A tryptophan, set just after a run of prolines, marked the binding site on the bacterial nitrogen fixation protein NifX. The site also took in hydrophobic strand residues and a helix rich in alanine and lysine.

The target sequence was: MKIAFTTSDRIHINAHFGWAREIDVYEISDQGYEFIETLKFEGDLKQDGNEDKVTPKLEALYDCTIVYVSAIGGTAAAKLIKKGVTPVKAKSEQDKIVDVLDKLVQTLKGSPPPWLRKALQQKPSSFEDDLEEETVV

The starting design, an 88-residue minibinder, was: SDDFDFLLFYLYTALQFSLDEIKKKGKNEDEMKKVIREKAEKYYKIINDDDFDDEEFEEMVKELIELIIDNPEEAEEEFKDYLFFINQ

Modelled complex:
């Protein structure tokens, strides 16, 4: 399962989704987590009245299950949800990425909530091993 | 149904991101409820590709107002299976 984090220091969940220059992506399972990549976006402030800063991020996050943010607009949140990506607000800008990942690993070891189980079924991390299910009767 | 509960959770999530705006625009509870309804309709249409079910939407707005205005403490219990690590 891929989890994304808007961050300015690669440690804290401290960036607004709309103008975050970097989004860190991790792979996570009940065995642990692994850093995958930093997605980079145009970071210069522009005259934002007509600038669509959200669409490139929506496209880049297509295979993520969750994106953690310090802030996001409700319309951008709804658009993420439409694409199967759940936005989650960090409690503060001091929240650490690794603390969230540790909690998510523990959740996956136990009984994950219904929305997370549904999200895992929609993002086929093990689907390639089960390709025969589609082609059999 | 599961689909109702998931959509309710998703609308609640999107509205939580607008909570400051709701509080600023809503000078009182009645105005806040109007802003909640307006935003919930917008987000519902985005998520459902404008496939609008009036009865479903009215039930969801009633629940969202309950969870945001009337009994915000109830949201943790209502979504405990959805939110338990969001509140960690």
């Amino acid at each position: 399962m891929k989890i994304a984090f808007t961050t300015s220091d690669r440690i804290h969940i401290n960036a607004h989704f709309g103008w975050a220059r970097e989004i860190d992506v991790y792979e996570i399972s009940d065995q642990g987590y692994e850093f995958i990549e930093t997605l980079k976006f145009e970071g210069d402030l522009k005259q934002d009245g007509n600038e669509d800063k959200v669409t490139p991020k929506l496209e880049a996050l297509y295979d993520c299950t969750i994106v953690y943010v310090s802030a996001i607009g409700g319309t951008a949140a709804a658009k993420l949800i439409k694409k199967g990506v759940t936005p989650v607000k960090a409690k503060s800008e001091q929240d650490k990425i690794v603390d969230v990942l540790d909690k998510l690993v523990q959740t996956l070891k136990g009984s994950p909530p219904p929305w997370l189980r549904k999200a895992l079924q929609q993002k086929p991390s093990s689907f390639e091993d089960d390709l025969e299910e589609e082609t059999v009767v | 149904s599961d689909d109702f509960d998931f959509l309710l959770f998703y609308l609640y999530t999107a509205l939580q991101f607008s909570l400051d705006e709701i509080k600023k625009k809503g000078k009182n509870e009645d105005e806040m409820k109007k802003v909640i309804r307006e935003k919930a309709e917008k987000y519902y249409k985005i998520i459902n590709d404008d496939d609008f079910d009036d009865e479903e939407f009215e039930e969801m707005v009633k629940e969202l107002i309950e969870l945001i205005i009337d009994n915000p403490e109830e949201a943790e219990e209502e979504f405990k299976d959805y939110l338990f690590f969001i509140n960690q």

None of these binders was made or assayed, so every structure and outcome is a prediction.

At the start, binder F17 lay against target V69, I72, A77, P87, V88 and K89. The binder's second helix followed the target helix from G74 to K82, while its fourth helix and tail reached the tryptophan, W115. Each mutant added several swaps to the template, meaning the best design so far.

## Mutant 1

Y10V+I46L+F85W changed binder residues touching, respectively, target I81, A78 and K79, and a hydrophobic patch around W115. For binding, the combination was predicted to be strongly detrimental. V10 kept target I81, L46 moved to T75, and W85 lost I66. Poorer packing was plausible, but no single swap could be blamed.

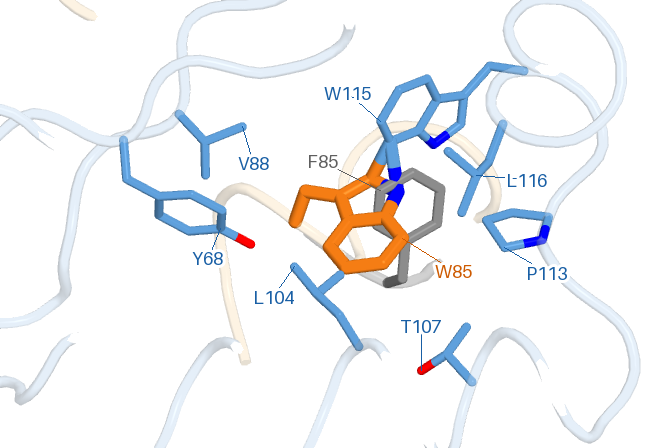
F85W near target L104, W115 and L116, with the old side chain gray, the new one orange and target residues blue. The close-ups each come from a single predicted structure, whose polar contacts are dashed; a bond that most other predictions lack is treated as absent in the text.

## Mutant 2

In E38K+V61A+F85G+I86N, only two of the old residues had steady contacts: F85 with the target's W115 patch and I86 with V88. If tested, this mutant was expected to come out about level with the template. None of the new residues held the target, suggesting that the original tail packing contributed little overall.

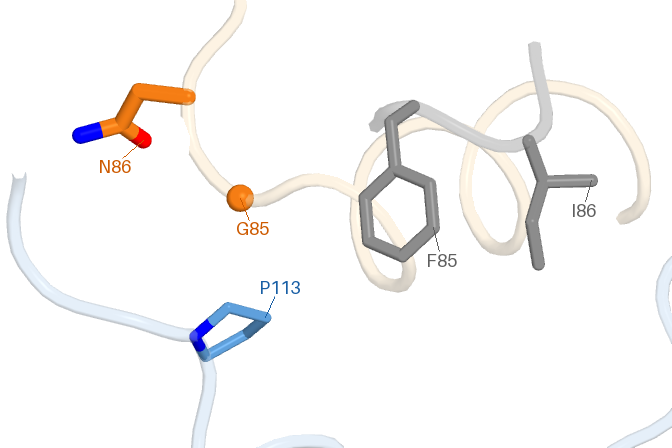
F85G+I86N near target P113.

## Mutant 3

F6L+Y10F+F85M altered F6, which touched target P114, W115 and K118, along with the residues on I81 and the W115 patch. In silico, affinity improved, and this mutant became the template. L6 kept target W115 and K118, F10 kept I81, and M85 kept L104, W115 and L116. Shedding a hydroxyl beside the nonpolar I81 may have helped, as may methionine's flexibility.

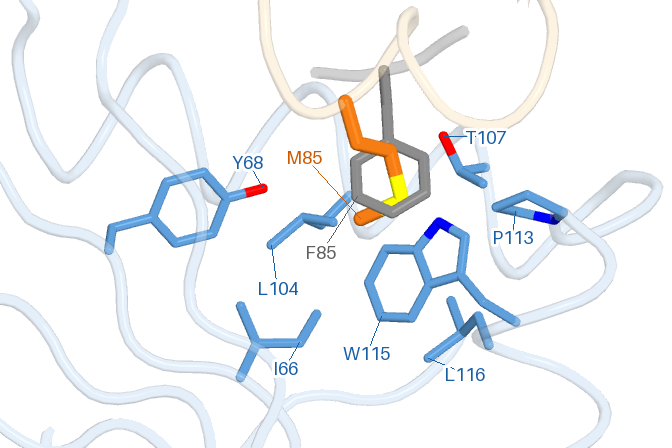
F85M among target I66, L104, W115 and L116.

## Mutant 4

Before F10H+S18N+I47F+M85W, F10 touched target I81, S18 grazed G74, I47 met A78 and I81, and M85 lay by W115. Introducing the swaps brought a decline in predicted binding. F47 added target K82 and W85 added T107, but H10 set a more polar ring against I81, a possible cost.

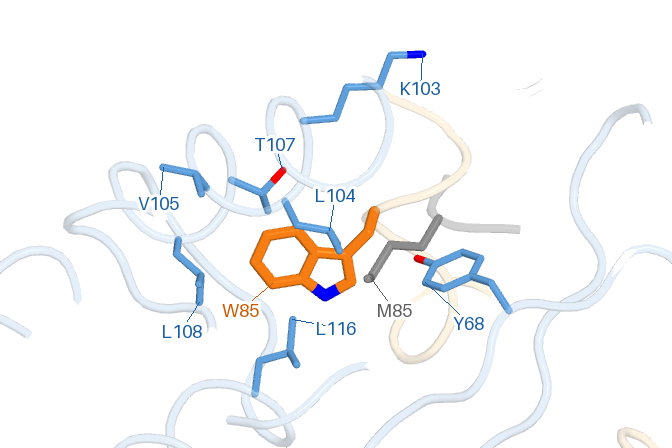
M85W beside target L104, T107 and L116.

## Mutant 5

K42S+D81R+F84L+M85H replaced a hydrogen-bond partner of target T75, light contacts with P113 and T107, and the methionine by W115. Binding-wise, the modelled mutant was essentially unchanged. The pose shifted, and S42, R81 and H85 had no steady contacts. New packing of L84 against target Y68 and V88 may have compensated.

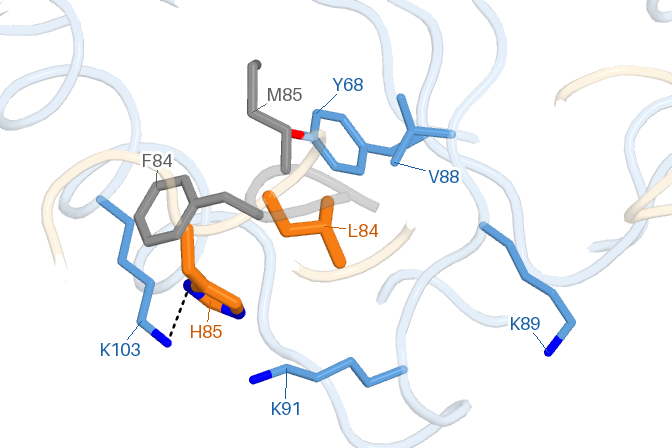
F84L+M85H near target Y68, V88 and K103.

## Mutant 6

T13I+D51N+L83M+F84Q involved little of the interface: T13 brushed target P87, F84 brushed T107, and the others had no steady partner. The swaps were predicted to benefit binding and were carried forward. Binder I13 skimmed target I81, T86 and P87, and Q84 skimmed K91. Such faint contacts did not explain the gain.

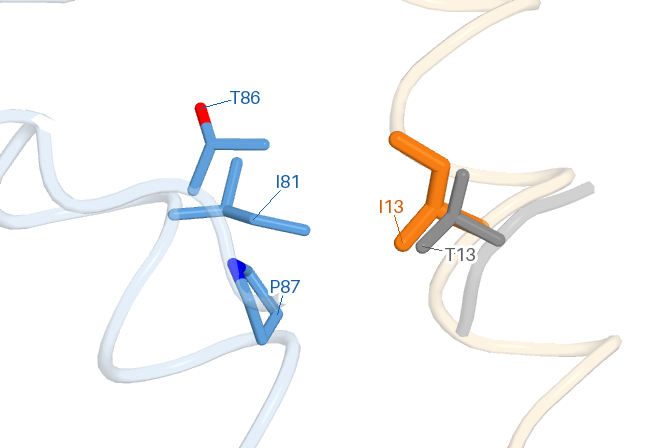
T13I facing target I81, T86 and P87.

## Mutant 7

F10K+D81K+I86N changed F10, then against target I81 and Q122; D81, hydrogen-bonded to the W115 backbone; and I86, loosely touching V88. In a test, this mutant would be expected to fall behind the template. K10 still met target I81, K81 disengaged, and N86 grazed K103. A charge beside hydrophobic I81 and the lost hydrogen bond were plausible costs.

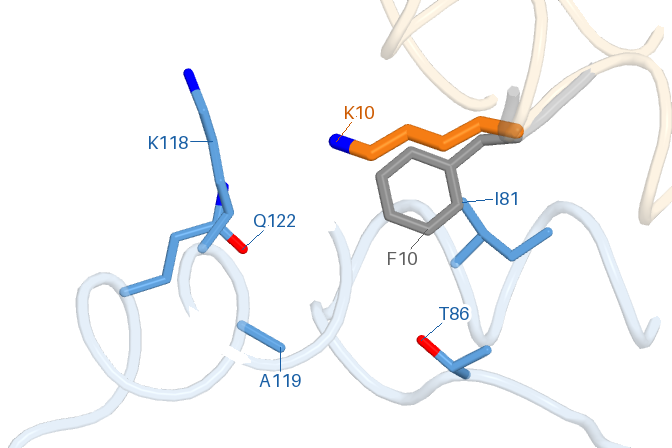
F10K near target I81, K118 and Q122.

## Mutant 8

F10K+I13T+D81N+M85F altered two residues near target I81 and two touching W115. Computed affinity declined sharply. K10 and T13 rested on target I81, N81 lost its contacts, and F85 moved to T107 and P113. The likely costs of the previous mutant recurred, perhaps compounded by restoring two starting residues.

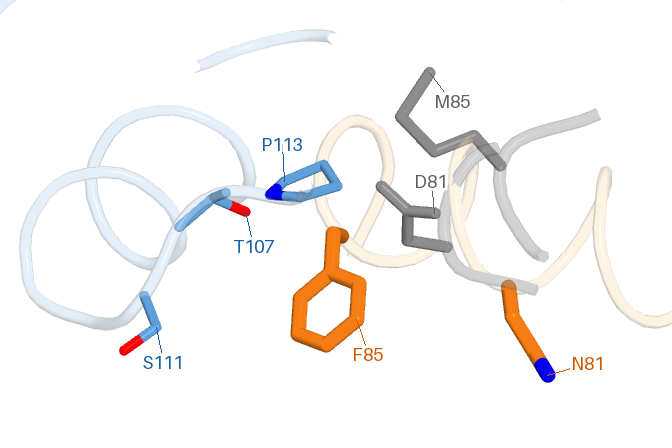
D81N+M85F near target T107, S111 and P113.

## Mutant 9

Before D5Y+L6E+N28T+M85G, D5 grazed target K118, L6 lay against K118 and Q121, N28 had no partner, and M85 touched V88 and W115. The swaps gave an improvement in predicted binding, and all entered the template. E6 formed a salt bridge with target K118, while Y5 and T28 made no steady contact. G85 gained a backbone hydrogen bond to target T107, and neighboring I86 gained one to Y68. Charge pairing and a more pliable tail probably contributed.

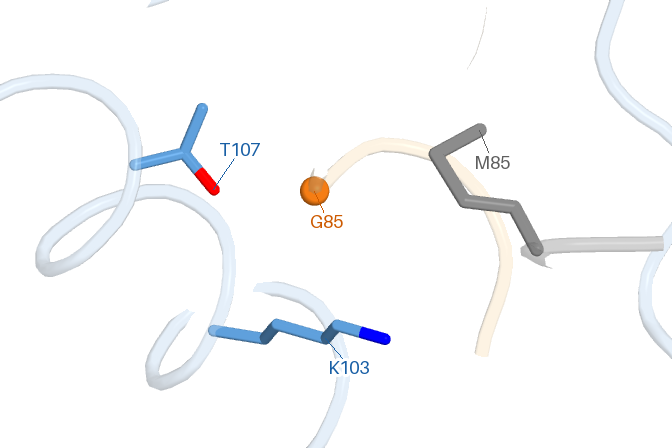
M85G beside target K103 and T107.

## Mutant 10

F10V+K42L+Y43N+I47L replaced residues that together covered target G74, T75, A78, I81 and W115. Modelled binding was severely impaired. V10 kept only target I81 and N43 only A78, L42 lost the T75 hydrogen bond, and L47 moved to K82. The small residues of this target helix probably needed large partners to cover them.

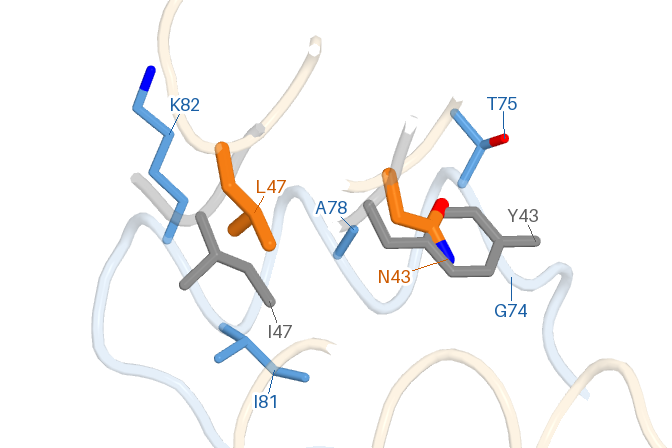
Y43N+I47L along target T75, A78, I81 and K82.

## Mutant 11

F10Y+F17Y+G85E+N87D changed the rings on target I81 and V69, the glycine bonded to T107, and an asparagine grazing K91. The predicted effect on binding was strongly detrimental. Y10 hydrogen-bonded to target Q122 and Y17 to the P87 and K89 backbone, but Y17 lost V69 and V88. The tail's bonds to target T107 and Y68 also vanished. The new polar contacts apparently could not repay these losses.

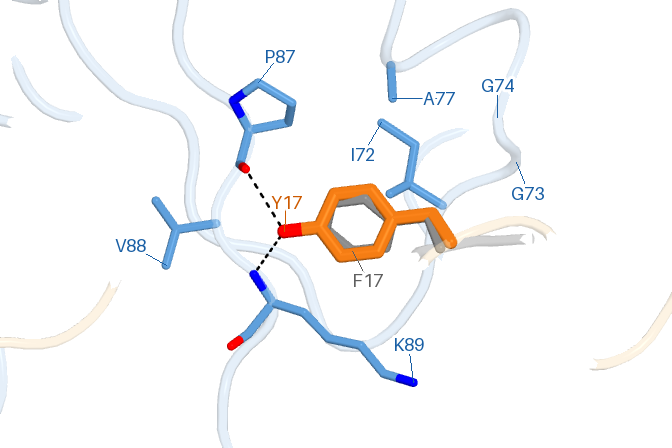
F17Y among target I72, A77, P87 and K89.

## Mutant 12

In I47F+D81N+M83F, the old I47 touched target A78 and I81, D81 by now only brushed P113 and P114, and M83 was free. The mutant was expected to test roughly level with the template, which was retained. F47 added target K82 and F83 reached T86 and V88. These gains may have been offset as the binder's first helix lost its K118 salt bridge and W115 packing.

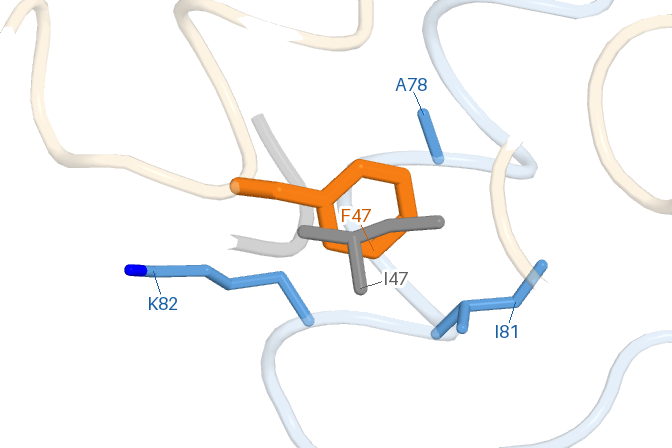
I47F against target A78, I81 and K82.

## Mutant 13

E6K+A14D+F17Y+Y82K replaced the partner of target K118, an alanine close to A77, the ring on V69, and a tyrosine on P114 and W115. In silico, affinity fell steeply. The binder shifted, with K6 against target I81, D14 paired with K89, and Y17 scarcely in contact. Binder K82 kept only the backbone bond to W115. Reversing one charge and adding another beside a nonpolar surface may have dislodged the first helix.

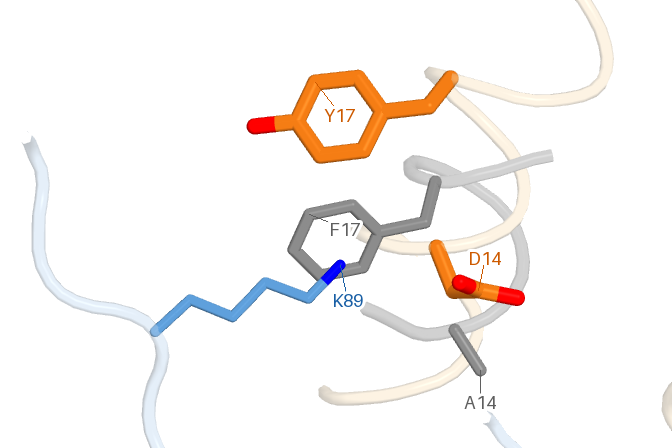
A14D+F17Y near target K89.

## Mutant 14

F9Q+L67M+D70E+I86N changed two noncontacting residues in the third helix, plus F9, on target W115, and I86, which held Y68, V88, P113 and W115. The result was a decline in predicted binding. Neither Q9 nor N86 kept a steady contact. I86N had been tolerated in mutant 2, but the isoleucine had since become more engaged and was probably harder to spare.

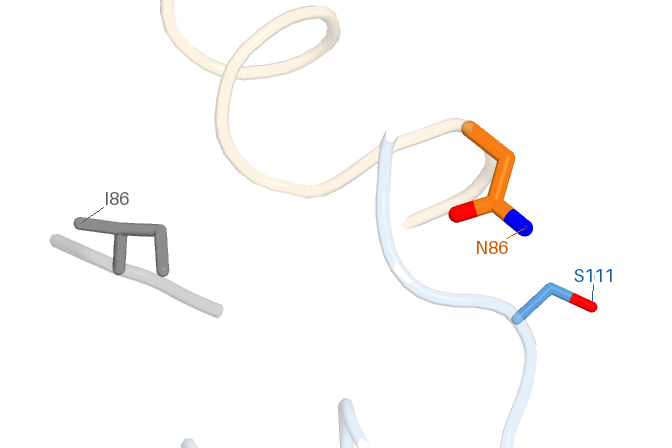
I86N near target S111.

## Mutant 15

Y82M+G85L+I86W+Q88V remodelled the binder's end, where Y82 and I86 touched target W115, G85 bonded to T107, and Q88 met K91, D95 and V100. Binding-wise, the mutant was predicted to be impaired. M82 kept only its backbone bond, L85 met target W115, and W86 and V88 turned to K103. The bulkier tail seemed unable to keep its bonds to target Y68 and T107.

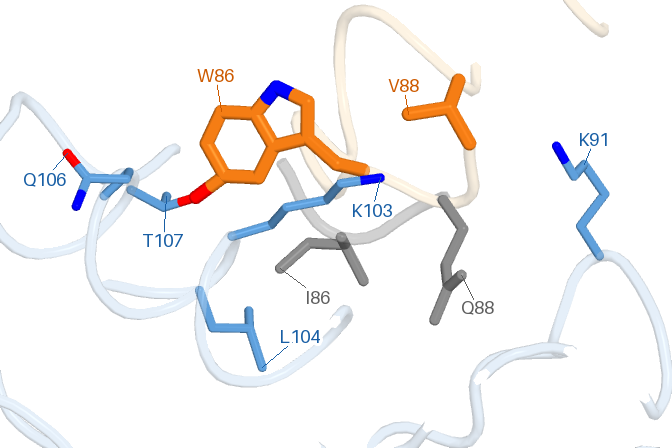
I86W+Q88V near target K91, K103 and T107.

## Mutant 16

A14M+Y82T+I86W changed the alanine skimming the target helix and two residues resting on W115. The swaps were computed to be highly detrimental to binding. M14 pressed against target A77, A78 and I81, but T82 lost its bond to W115 and W86 its bond to Y68. A loosened tail, or crowding at position 14, could have been responsible.

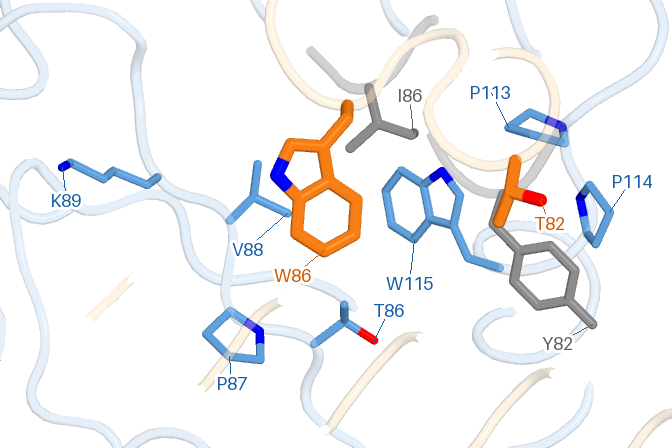
Y82T+I86W around target V88, P114 and W115.

## Mutant 17

F17I+Y43E+Y82V replaced three aromatic residues, which lay on the target around V69, T75 and W115. If tested, the mutant was expected to finish far behind the template. No reliable binding geometry emerged, so new contacts could not be assigned. Losing three rings at once probably removed too much packing.

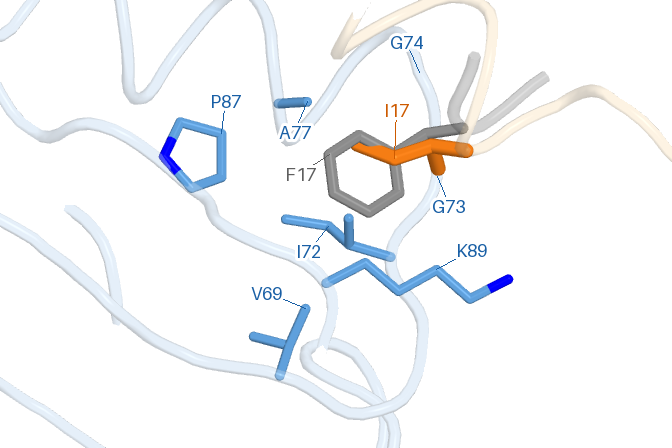
F17I with target V69, I72, A77 and P87.

## What the target wanted

The best design was mutant 9, which combined swaps from mutants 3, 6 and 9 and was predicted to bind far better than the start.

Its sequence was: SDDFYELLFFLYIALQFSLDEIKKKGKTEDEMKKVIREKAEKYYKIINDDNFDDEEFEEMVKELIELIIDNPEEAEEEFKDYMQGINQ

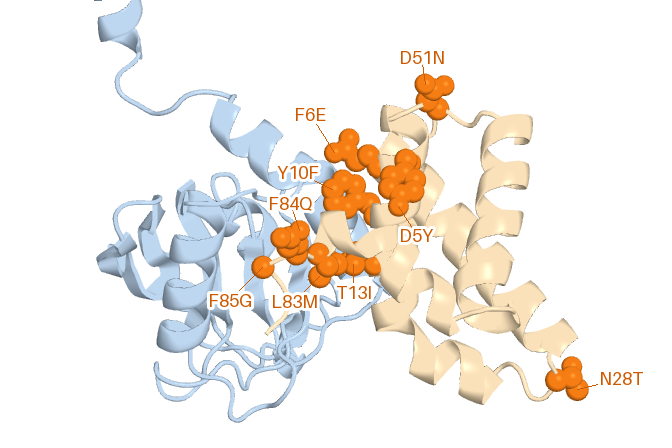
The final complex, with the target pale blue, the binder pale orange and side chains that differ from the start as orange spheres.

Because swaps always came in groups, preferences at single positions remained inferences. On the binder's first helix, the predictions favored phenylalanine at 17 for the hydrophobic surface around target V69, phenylalanines at 9 and 10 for the W115 and I81 region, a small residue at 14, and an acid at 6 opposite K118. On the second helix, they favored keeping K42 to hydrogen-bond with target T75, and Y43, I46 and I47 to cover A78. Binder D49, never varied, paired with target K82.

Toward the binder's end, they favored tyrosine at 82 and isoleucine at 86 against target W115, with glycine at 85 and backbone bonds to T107 and Y68. They disfavored polar or small residues at 10, replacement of the rings at 17, 43 and 82, and tryptophan at 85 or 86. Added contacts generally brought no predicted gain when established ones were lost in exchange.